Student: The target is Protein Abitram from Lichtheimiaceae: MADDYDIQQHLDLVSSWSNDPTAYLSRYYTLHFHWDKEADVNREQAIYVRQAPNKVCILGVTSGHAALKKDDVQVIPKLEAGANVKPETVLCDIVAGDTTYAVRAHMRGKLLEYNPRMTTALIQEKAMTEGYLAIILPFHEDPSVQLKEFVSQEDFRAV

The starting minibinder is: SKKLKKKKKLFKEFDSIIKETNDLANEYVKVSDDDDDKKRRIKIIDKIFKKEKELEKIADELKQ

Predicted structure:
Amino acid sequence: MADDYDIQQHLDLVSSWSNDPTAYLSRYYTLHFHWDKEADVNREQAIYVRQAPNKVCILGVTSGHAALKKDDVQVIPKLEAGANVKPETVLCDIVAGDTTYAVRAHMRGKLLEYNPRMTTALIQEKAMTEGYLAIILPFHEDPSVQLKEFVSQEDFRAV
Amino acid sequence: SKKLKKKKKLFKEFDSIIKETNDLANEYVKVSDDDDDKKRRIKIIDKIFKKEKELEKIADELKQ
């Protein structure tokens, strides 16, 4: 079964990657987004989650996040690895110029770690991939419960 | 053709690396919160990241 690929289906899949340099990751992760639809109409403080098949979540800010437009961006972790988080829990502050952006989890789970390689350049240049903020193991087994405050990539693009 | 044969081999390699990445992710979530095990989490996430860079290279070759 797996060795009997329809090569045309794979070629069609690859052609869909041409407009999004990170789209190849969708073969493994599902991508979800959160923003305050009332206070952040332009999605300038949107966050994302990439969820693996084992449910672990890689959380970061979108590449269009307002903090990333400043010269001096500093990510300040607020918790220790192993801590439980709730949707309202502040994972980290992003300090950019005179503004501090609190990044909240918007999910329940256990914080496994912050990005150990985080730098200003990494988050500014690769926010959607290597510049992620934190890894969270969600509570519960059902993604629709785990990520109820998030929307799908398709719904994010439609808005 | 030779181009299609190469792309079929690249897709198989891509999916093999996906499987390796999944195995690492499953190992990652089993690591405890003990201090010695925090370093092991970092090593596993570094390996996952390297696998993702390999996937990016193959994806770039597939786009040609």

All structures and effects discussed here are computed predictions, untested by experiment.

What does mutating the binder's alanine 25 to tryptophan do to binding?

Tutor: Predicted binding becomes stronger. Alanine offers only a backbone hydrogen bond to target Asn54. Tryptophan keeps it, packs against target Tyr28, Tyr29, Ala52, Val56, Ile58 and Ile135, and hydrogen-bonds to Tyr29. Filling this largely hydrophobic pocket from the first helix probably outweighs some packing lost elsewhere. This variant becomes the reference, the design we build on and compare against.

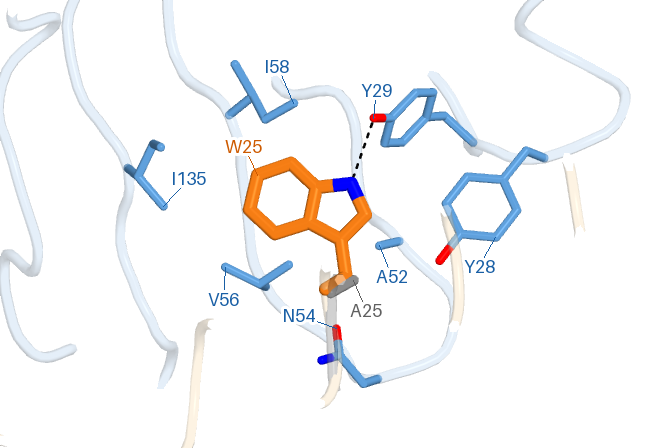
Alanine 25 (gray) to tryptophan (orange), with target Tyr28, Tyr29, Ala52, Asn54, Val56, Ile58 and Ile135 in blue. Dashes in these pictures mark polar contacts in a single prediction; the text goes by what most predictions agree on, which may be fewer bonds.

Student: Tell me plainly whether phenylalanine 11 to leucine helps or harms.

Tutor: Neither, really, in the prediction. The ring touches target His10 and Val14, while the smaller leucine reaches only His10, so the Val14 contact seems dispensable. The reference stays.

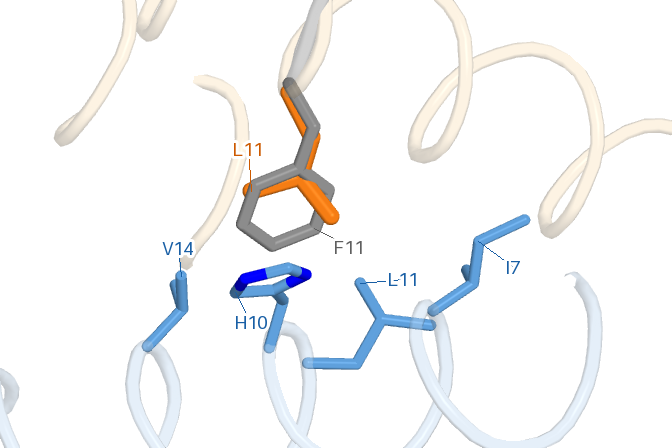
Phenylalanine 11 to leucine, with target Ile7, His10, Leu11 and Val14.

Student: Is isoleucine 42 to valine a gain, a loss or neutral?

Tutor: Neutral, as modelled. Either side chain rests on target Pro116 from the second helix, so the extra carbon appears to add little. We keep isoleucine.

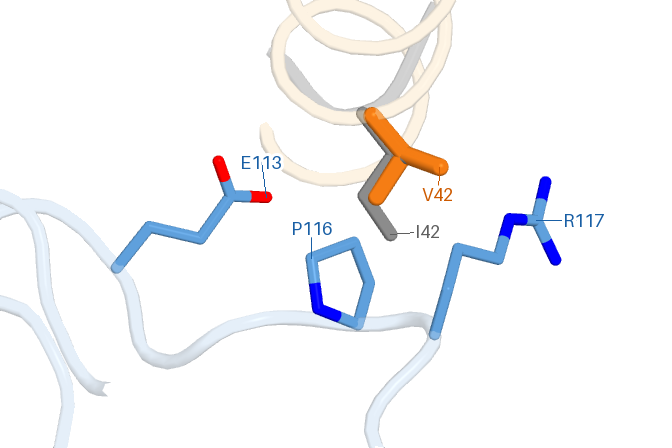
Isoleucine 42 to valine, with target Glu113, Pro116 and Arg117.

Student: What follows from combining asparagine 22 to aspartate, valine 31 to leucine and phenylalanine 49 to methionine?

Tutor: Binding is predicted to strengthen. Position 22 still packs against and hydrogen-bonds to target Tyr28, loop position 31 still has no lasting contact, and position 49 still lies against target Glu130 and Tyr132. Binder Val29 and Lys53 gain packing with target Asn54 and Glu130, respectively. The contacts give no clear explanation, and no single mutation can take credit. All three enter the reference.

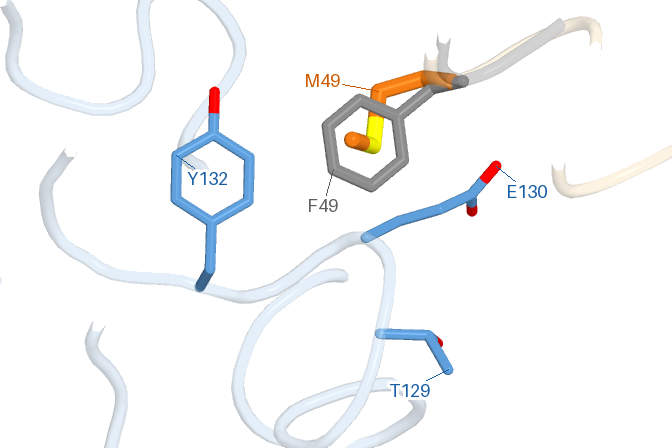
Phenylalanine 49 to methionine, with target Thr129, Glu130 and Tyr132.

Student: Do tyrosine 28 to arginine, isoleucine 48 to aspartate and glutamate 56 to lysine help or harm?

Tutor: They harm predicted binding. The binder's Tyr28 packs against target Leu112 and Ile135 and hydrogen-bonds to Glu113. Arginine trades that for a salt bridge to Glu113 and a hydrogen bond to target Tyr132. Position 48 still grazes target Tyr29, and 56 still meets target Tyr24. Lost hydrophobic packing may be the cost, though this step doesn't isolate it. None is kept.

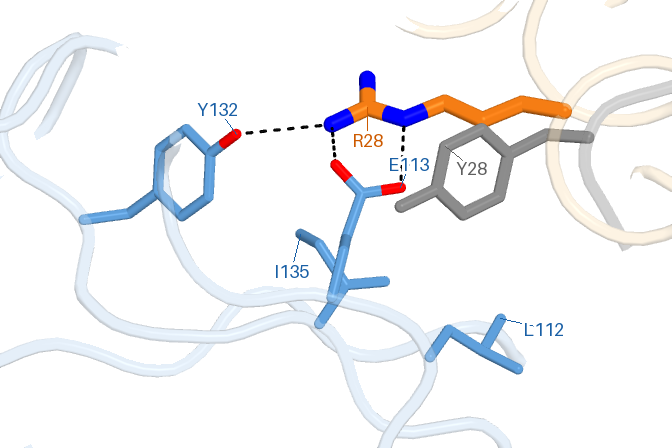
Binder tyrosine 28 to arginine, with target Leu112, Glu113, Tyr132 and Ile135.

Student: How would you label lysine 12 to glutamine, arginine 41 to glutamine and isoleucine 42 to threonine?

Tutor: A predicted loss, so the reference stands. Binder Arg41 packs against target Leu112 and hydrogen-bonds to its backbone, while Ile42 contacts target Pro116 and makes a backbone hydrogen bond to Glu113. Their replacements only brush the target. Position 12 has no steady partner either way.

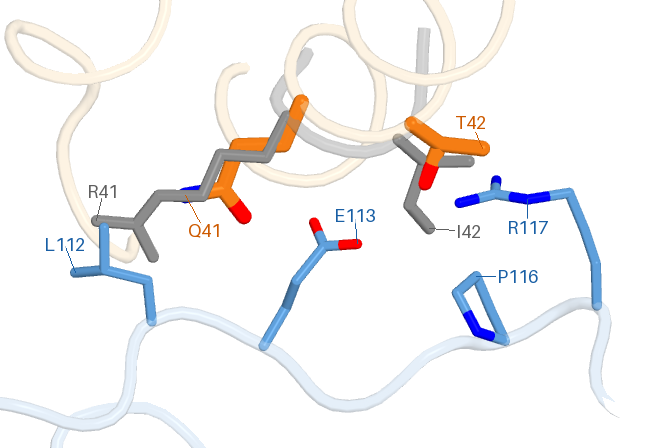
Arginine 41 to glutamine and isoleucine 42 to threonine, with target Leu112, Glu113, Pro116 and Arg117.

Student: What does arginine 41 to glutamine do alone?

Tutor: Computed binding becomes weaker. Glutamine loses both interactions with target Leu112 and scarcely reaches Glu113. Arginine's length and hydrogen bonding apparently outweigh sitting near the target's positively charged Lys110, so arginine stays.

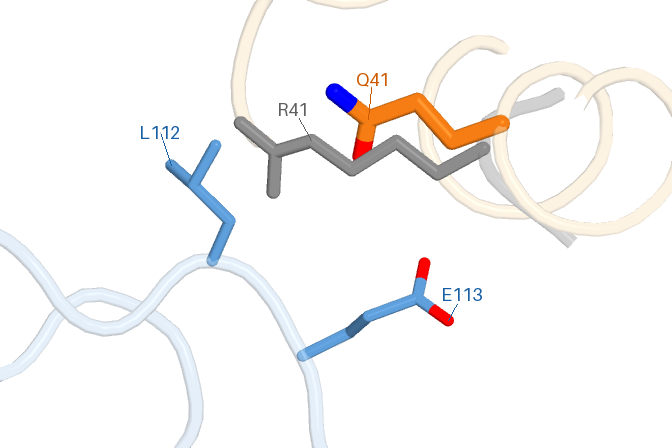
Arginine 41 to glutamine, with target Leu112 and Glu113.

Student: Does it help or harm to combine tryptophan 25 to tyrosine, valine 29 to phenylalanine and arginine 41 to methionine?

Tutor: It harms predicted binding greatly, and we keep the reference. No reliable bound arrangement emerges, so the new contacts are unknown. Tyrosine may underfill the tryptophan's pocket, phenylalanine may crowd target Asn54 and Val56, and methionine's side chain cannot donate arginine's hydrogen bond.

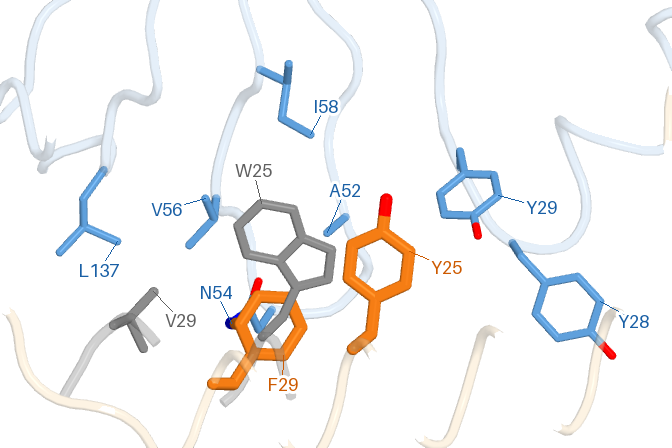
Tryptophan 25 to tyrosine and valine 29 to phenylalanine, with target Tyr28, Tyr29, Asn54 and Val56.

Student: Gain, loss or neutral for phenylalanine 14 to tyrosine?

Tutor: Neutral, by prediction. Both rings lie against target Trp17 and Arg27. Tyrosine exchanges packing on target Tyr24 for a hydrogen bond to its backbone, seemingly an even trade. Phenylalanine remains.

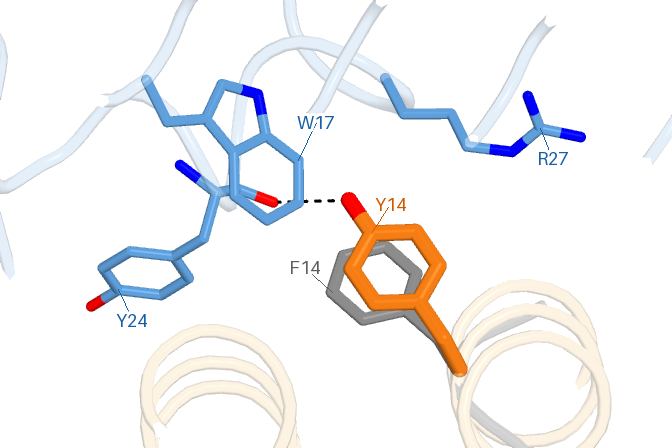
Phenylalanine 14 to tyrosine, with target Trp17, Tyr24 and Arg27.

Student: What consequence does lysine 8 to arginine have?

Tutor: Essentially none is predicted. Arginine keeps the contact with target Ile7, adding packing on Asp3 and a salt bridge to Asp4. Such pairs near a chain end may bring little because water competes for them. The reference is unchanged.

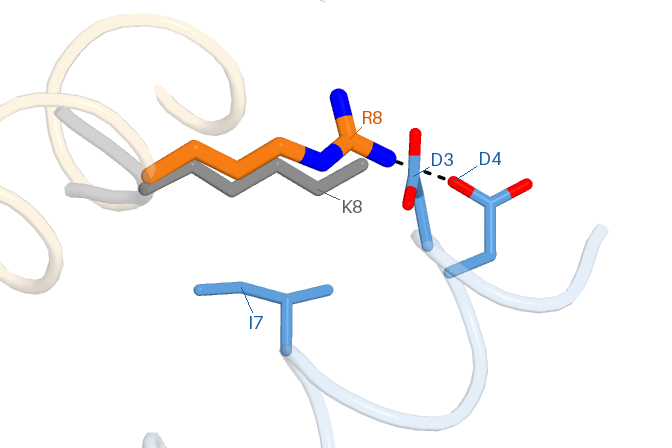
Lysine 8 to arginine, with target Asp3, Asp4 and Ile7.

Student: Does leucine 4 to phenylalanine help or harm?

Tutor: Neither, as computed. Near the start of the binder's first helix, one hydrophobic contact replaces another, as packing shifts from target Ile7 to Leu11. We keep leucine.

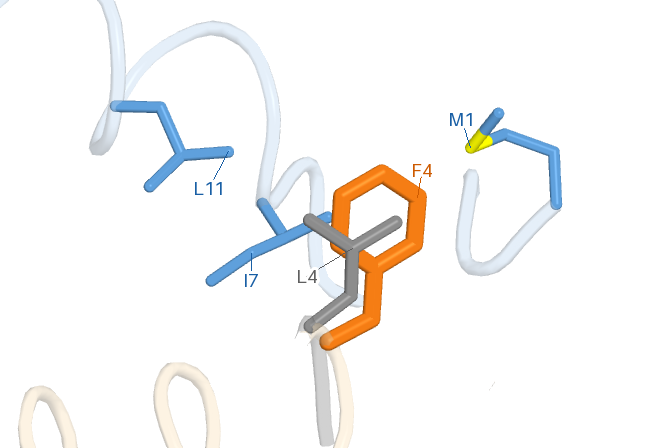
Leucine 4 to phenylalanine, with target Met1, Ile7 and Leu11.

Student: Label the step combining lysine 8 to glutamate, glutamate 56 to leucine and leucine 62 to methionine.

Tutor: Neutral for predicted binding, and not carried forward. Each position keeps its target partners: Ile7 for 8, Tyr24 for 56, and Val14 and Trp17 for 62. The packing at 8 and 56 probably relies on side-chain carbons more than on charge.

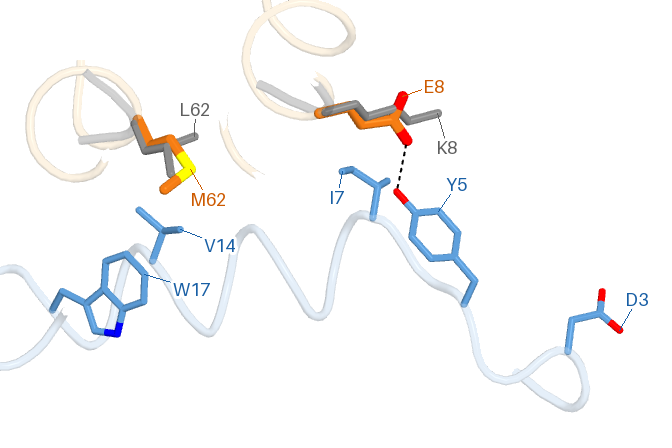
Lysine 8 to glutamate and leucine 62 to methionine, with target Ile7, Val14 and Trp17.

Student: What happens with lysine 8 to arginine, phenylalanine 14 to glutamate and methionine 49 to phenylalanine?

Tutor: Modelled binding is about unchanged, so the reference holds. Glutamate gives up the ring's packing on target Trp17 and Tyr24 but forms a salt bridge with Arg27, which may compensate. Position 8 still touches target Ile7, and phenylalanine at 49 adds target Thr129 to Glu130 and Tyr132.

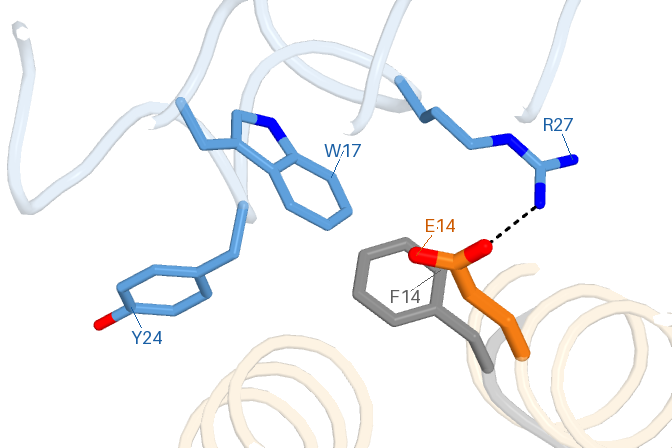
Phenylalanine 14 to glutamate, with target Trp17, Tyr24 and Arg27.

Student: Plainly, do lysine 12 to glutamate, aspartate 15 to glutamine and lysine 38 to glutamine help or harm?

Tutor: They are expected to harm binding, and are dropped. Binder Asp15 forms a salt bridge with target Arg27 that neutral glutamine cannot, and binder Phe14 also loses its packing on that arginine. Position 12 stays out of steady contact and 38 stays marginal, making the lost bridge the likeliest cause, though it isn't isolated.

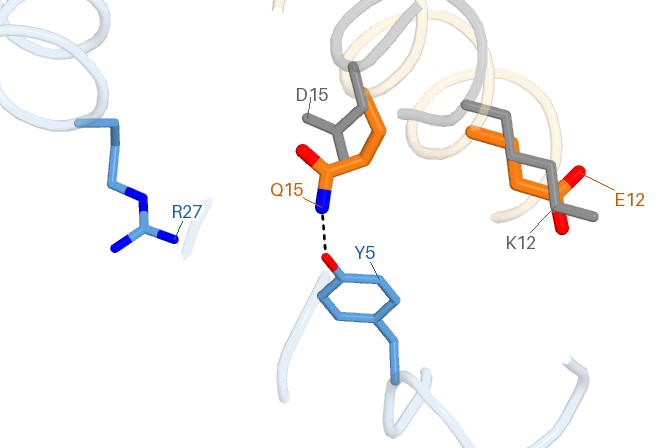
Aspartate 15 to glutamine and lysine 12 to glutamate, with target Tyr5 and Arg27.

Student: Which label fits tyrosine 28 to methionine, valine 29 to glycine and lysine 53 to histidine?

Tutor: A large predicted loss. Binder Tyr28 engages target Leu112, Glu113 and Ile135, Val29 covers target Asn54 and Val56, and Lys53 forms a salt bridge with target Glu130. All three replacements make only glancing contact, and hydrogen bonds from binder Asn26 and Arg41 disappear. Glycine may also loosen the helix. None is adopted.

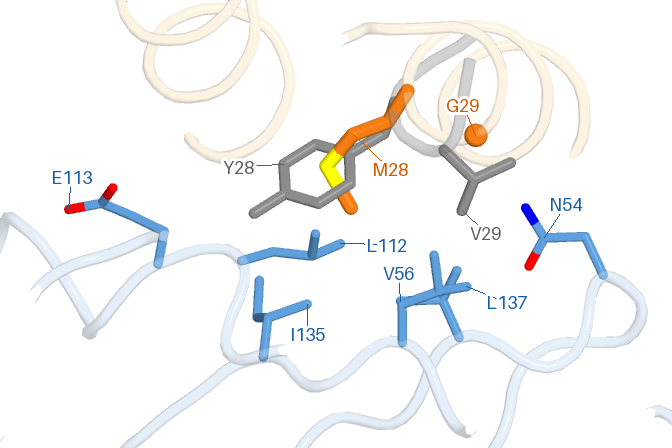
Binder tyrosine 28 to methionine and valine 29 to glycine, with target Asn54, Val56, Leu112, Glu113 and Ile135.

Student: What is the effect of lysine 7 to glutamate, tryptophan 25 to aspartate and isoleucine 45 to lysine?

Tutor: Predicted binding becomes far weaker, and the binder cannot be placed with confidence. In the reference, which we keep, Lys7 only skims the target, but Trp25 fills its pocket and Ile45 packs against target Pro116 and Ile135. Putting charges into those two hydrophobic sites is plausibly the problem.

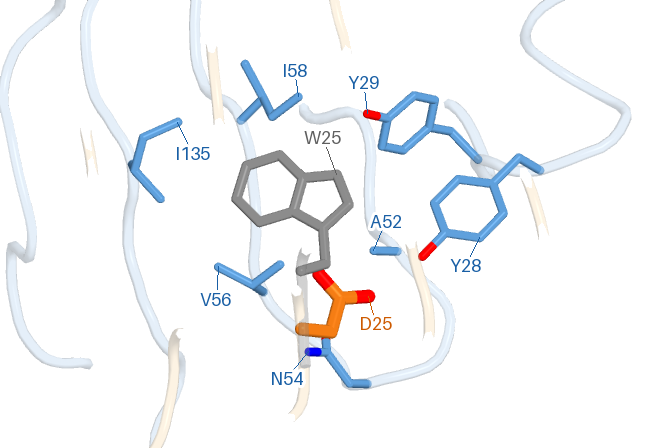
Tryptophan 25 to aspartate, laid onto the reference's pose, with target Tyr28, Tyr29, Val56, Ile58 and Ile135.

Student: Which design is best overall?

Tutor: The reference from the fourth step, carrying alanine 25 to tryptophan, asparagine 22 to aspartate, valine 31 to leucine and phenylalanine 49 to methionine. It is predicted to bind far better than the start, with a confidently modelled interface.

Its sequence is: SKKLKKKKKLFKEFDSIIKETDDLWNEYVKLSDDDDDKKRRIKIIDKIMKKEKELEKIADELKQ

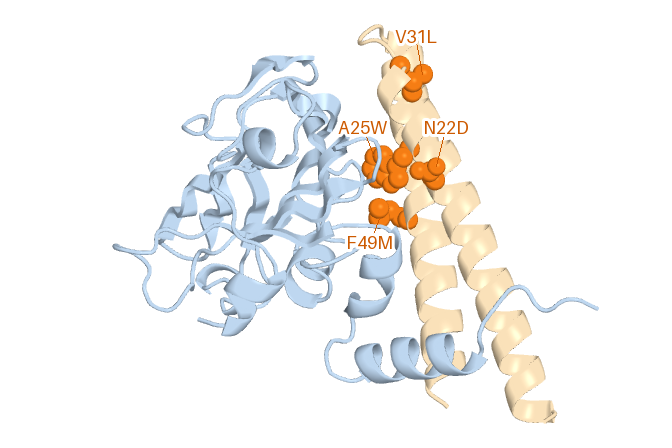
The final complex, with the target pale blue, the binder pale orange and side chains that differ from the start as orange spheres.

Student: What does this target want from a binder?

Tutor: The predictions favor tryptophan at binder position 25 to fill the hydrophobic pocket, and arginine at 41 to reach the backbone of target Leu112. Single mutations support both. Combined mutations suggest, less certainly, keeping the binder's aromatic Tyr28, hydrophobic Val29 and Ile45, acidic Asp15 opposite target Arg27, and basic Lys53 opposite target Glu130.

Binder positions 4, 8, 11, 14 and 62 tolerate the substitutions tried, and 42 accepts valine, all without a predicted gain. The predictions disfavor charges at 25, 28 or 45, glycine at 29, and giving up the arginine at 41 or the negative charge at 15.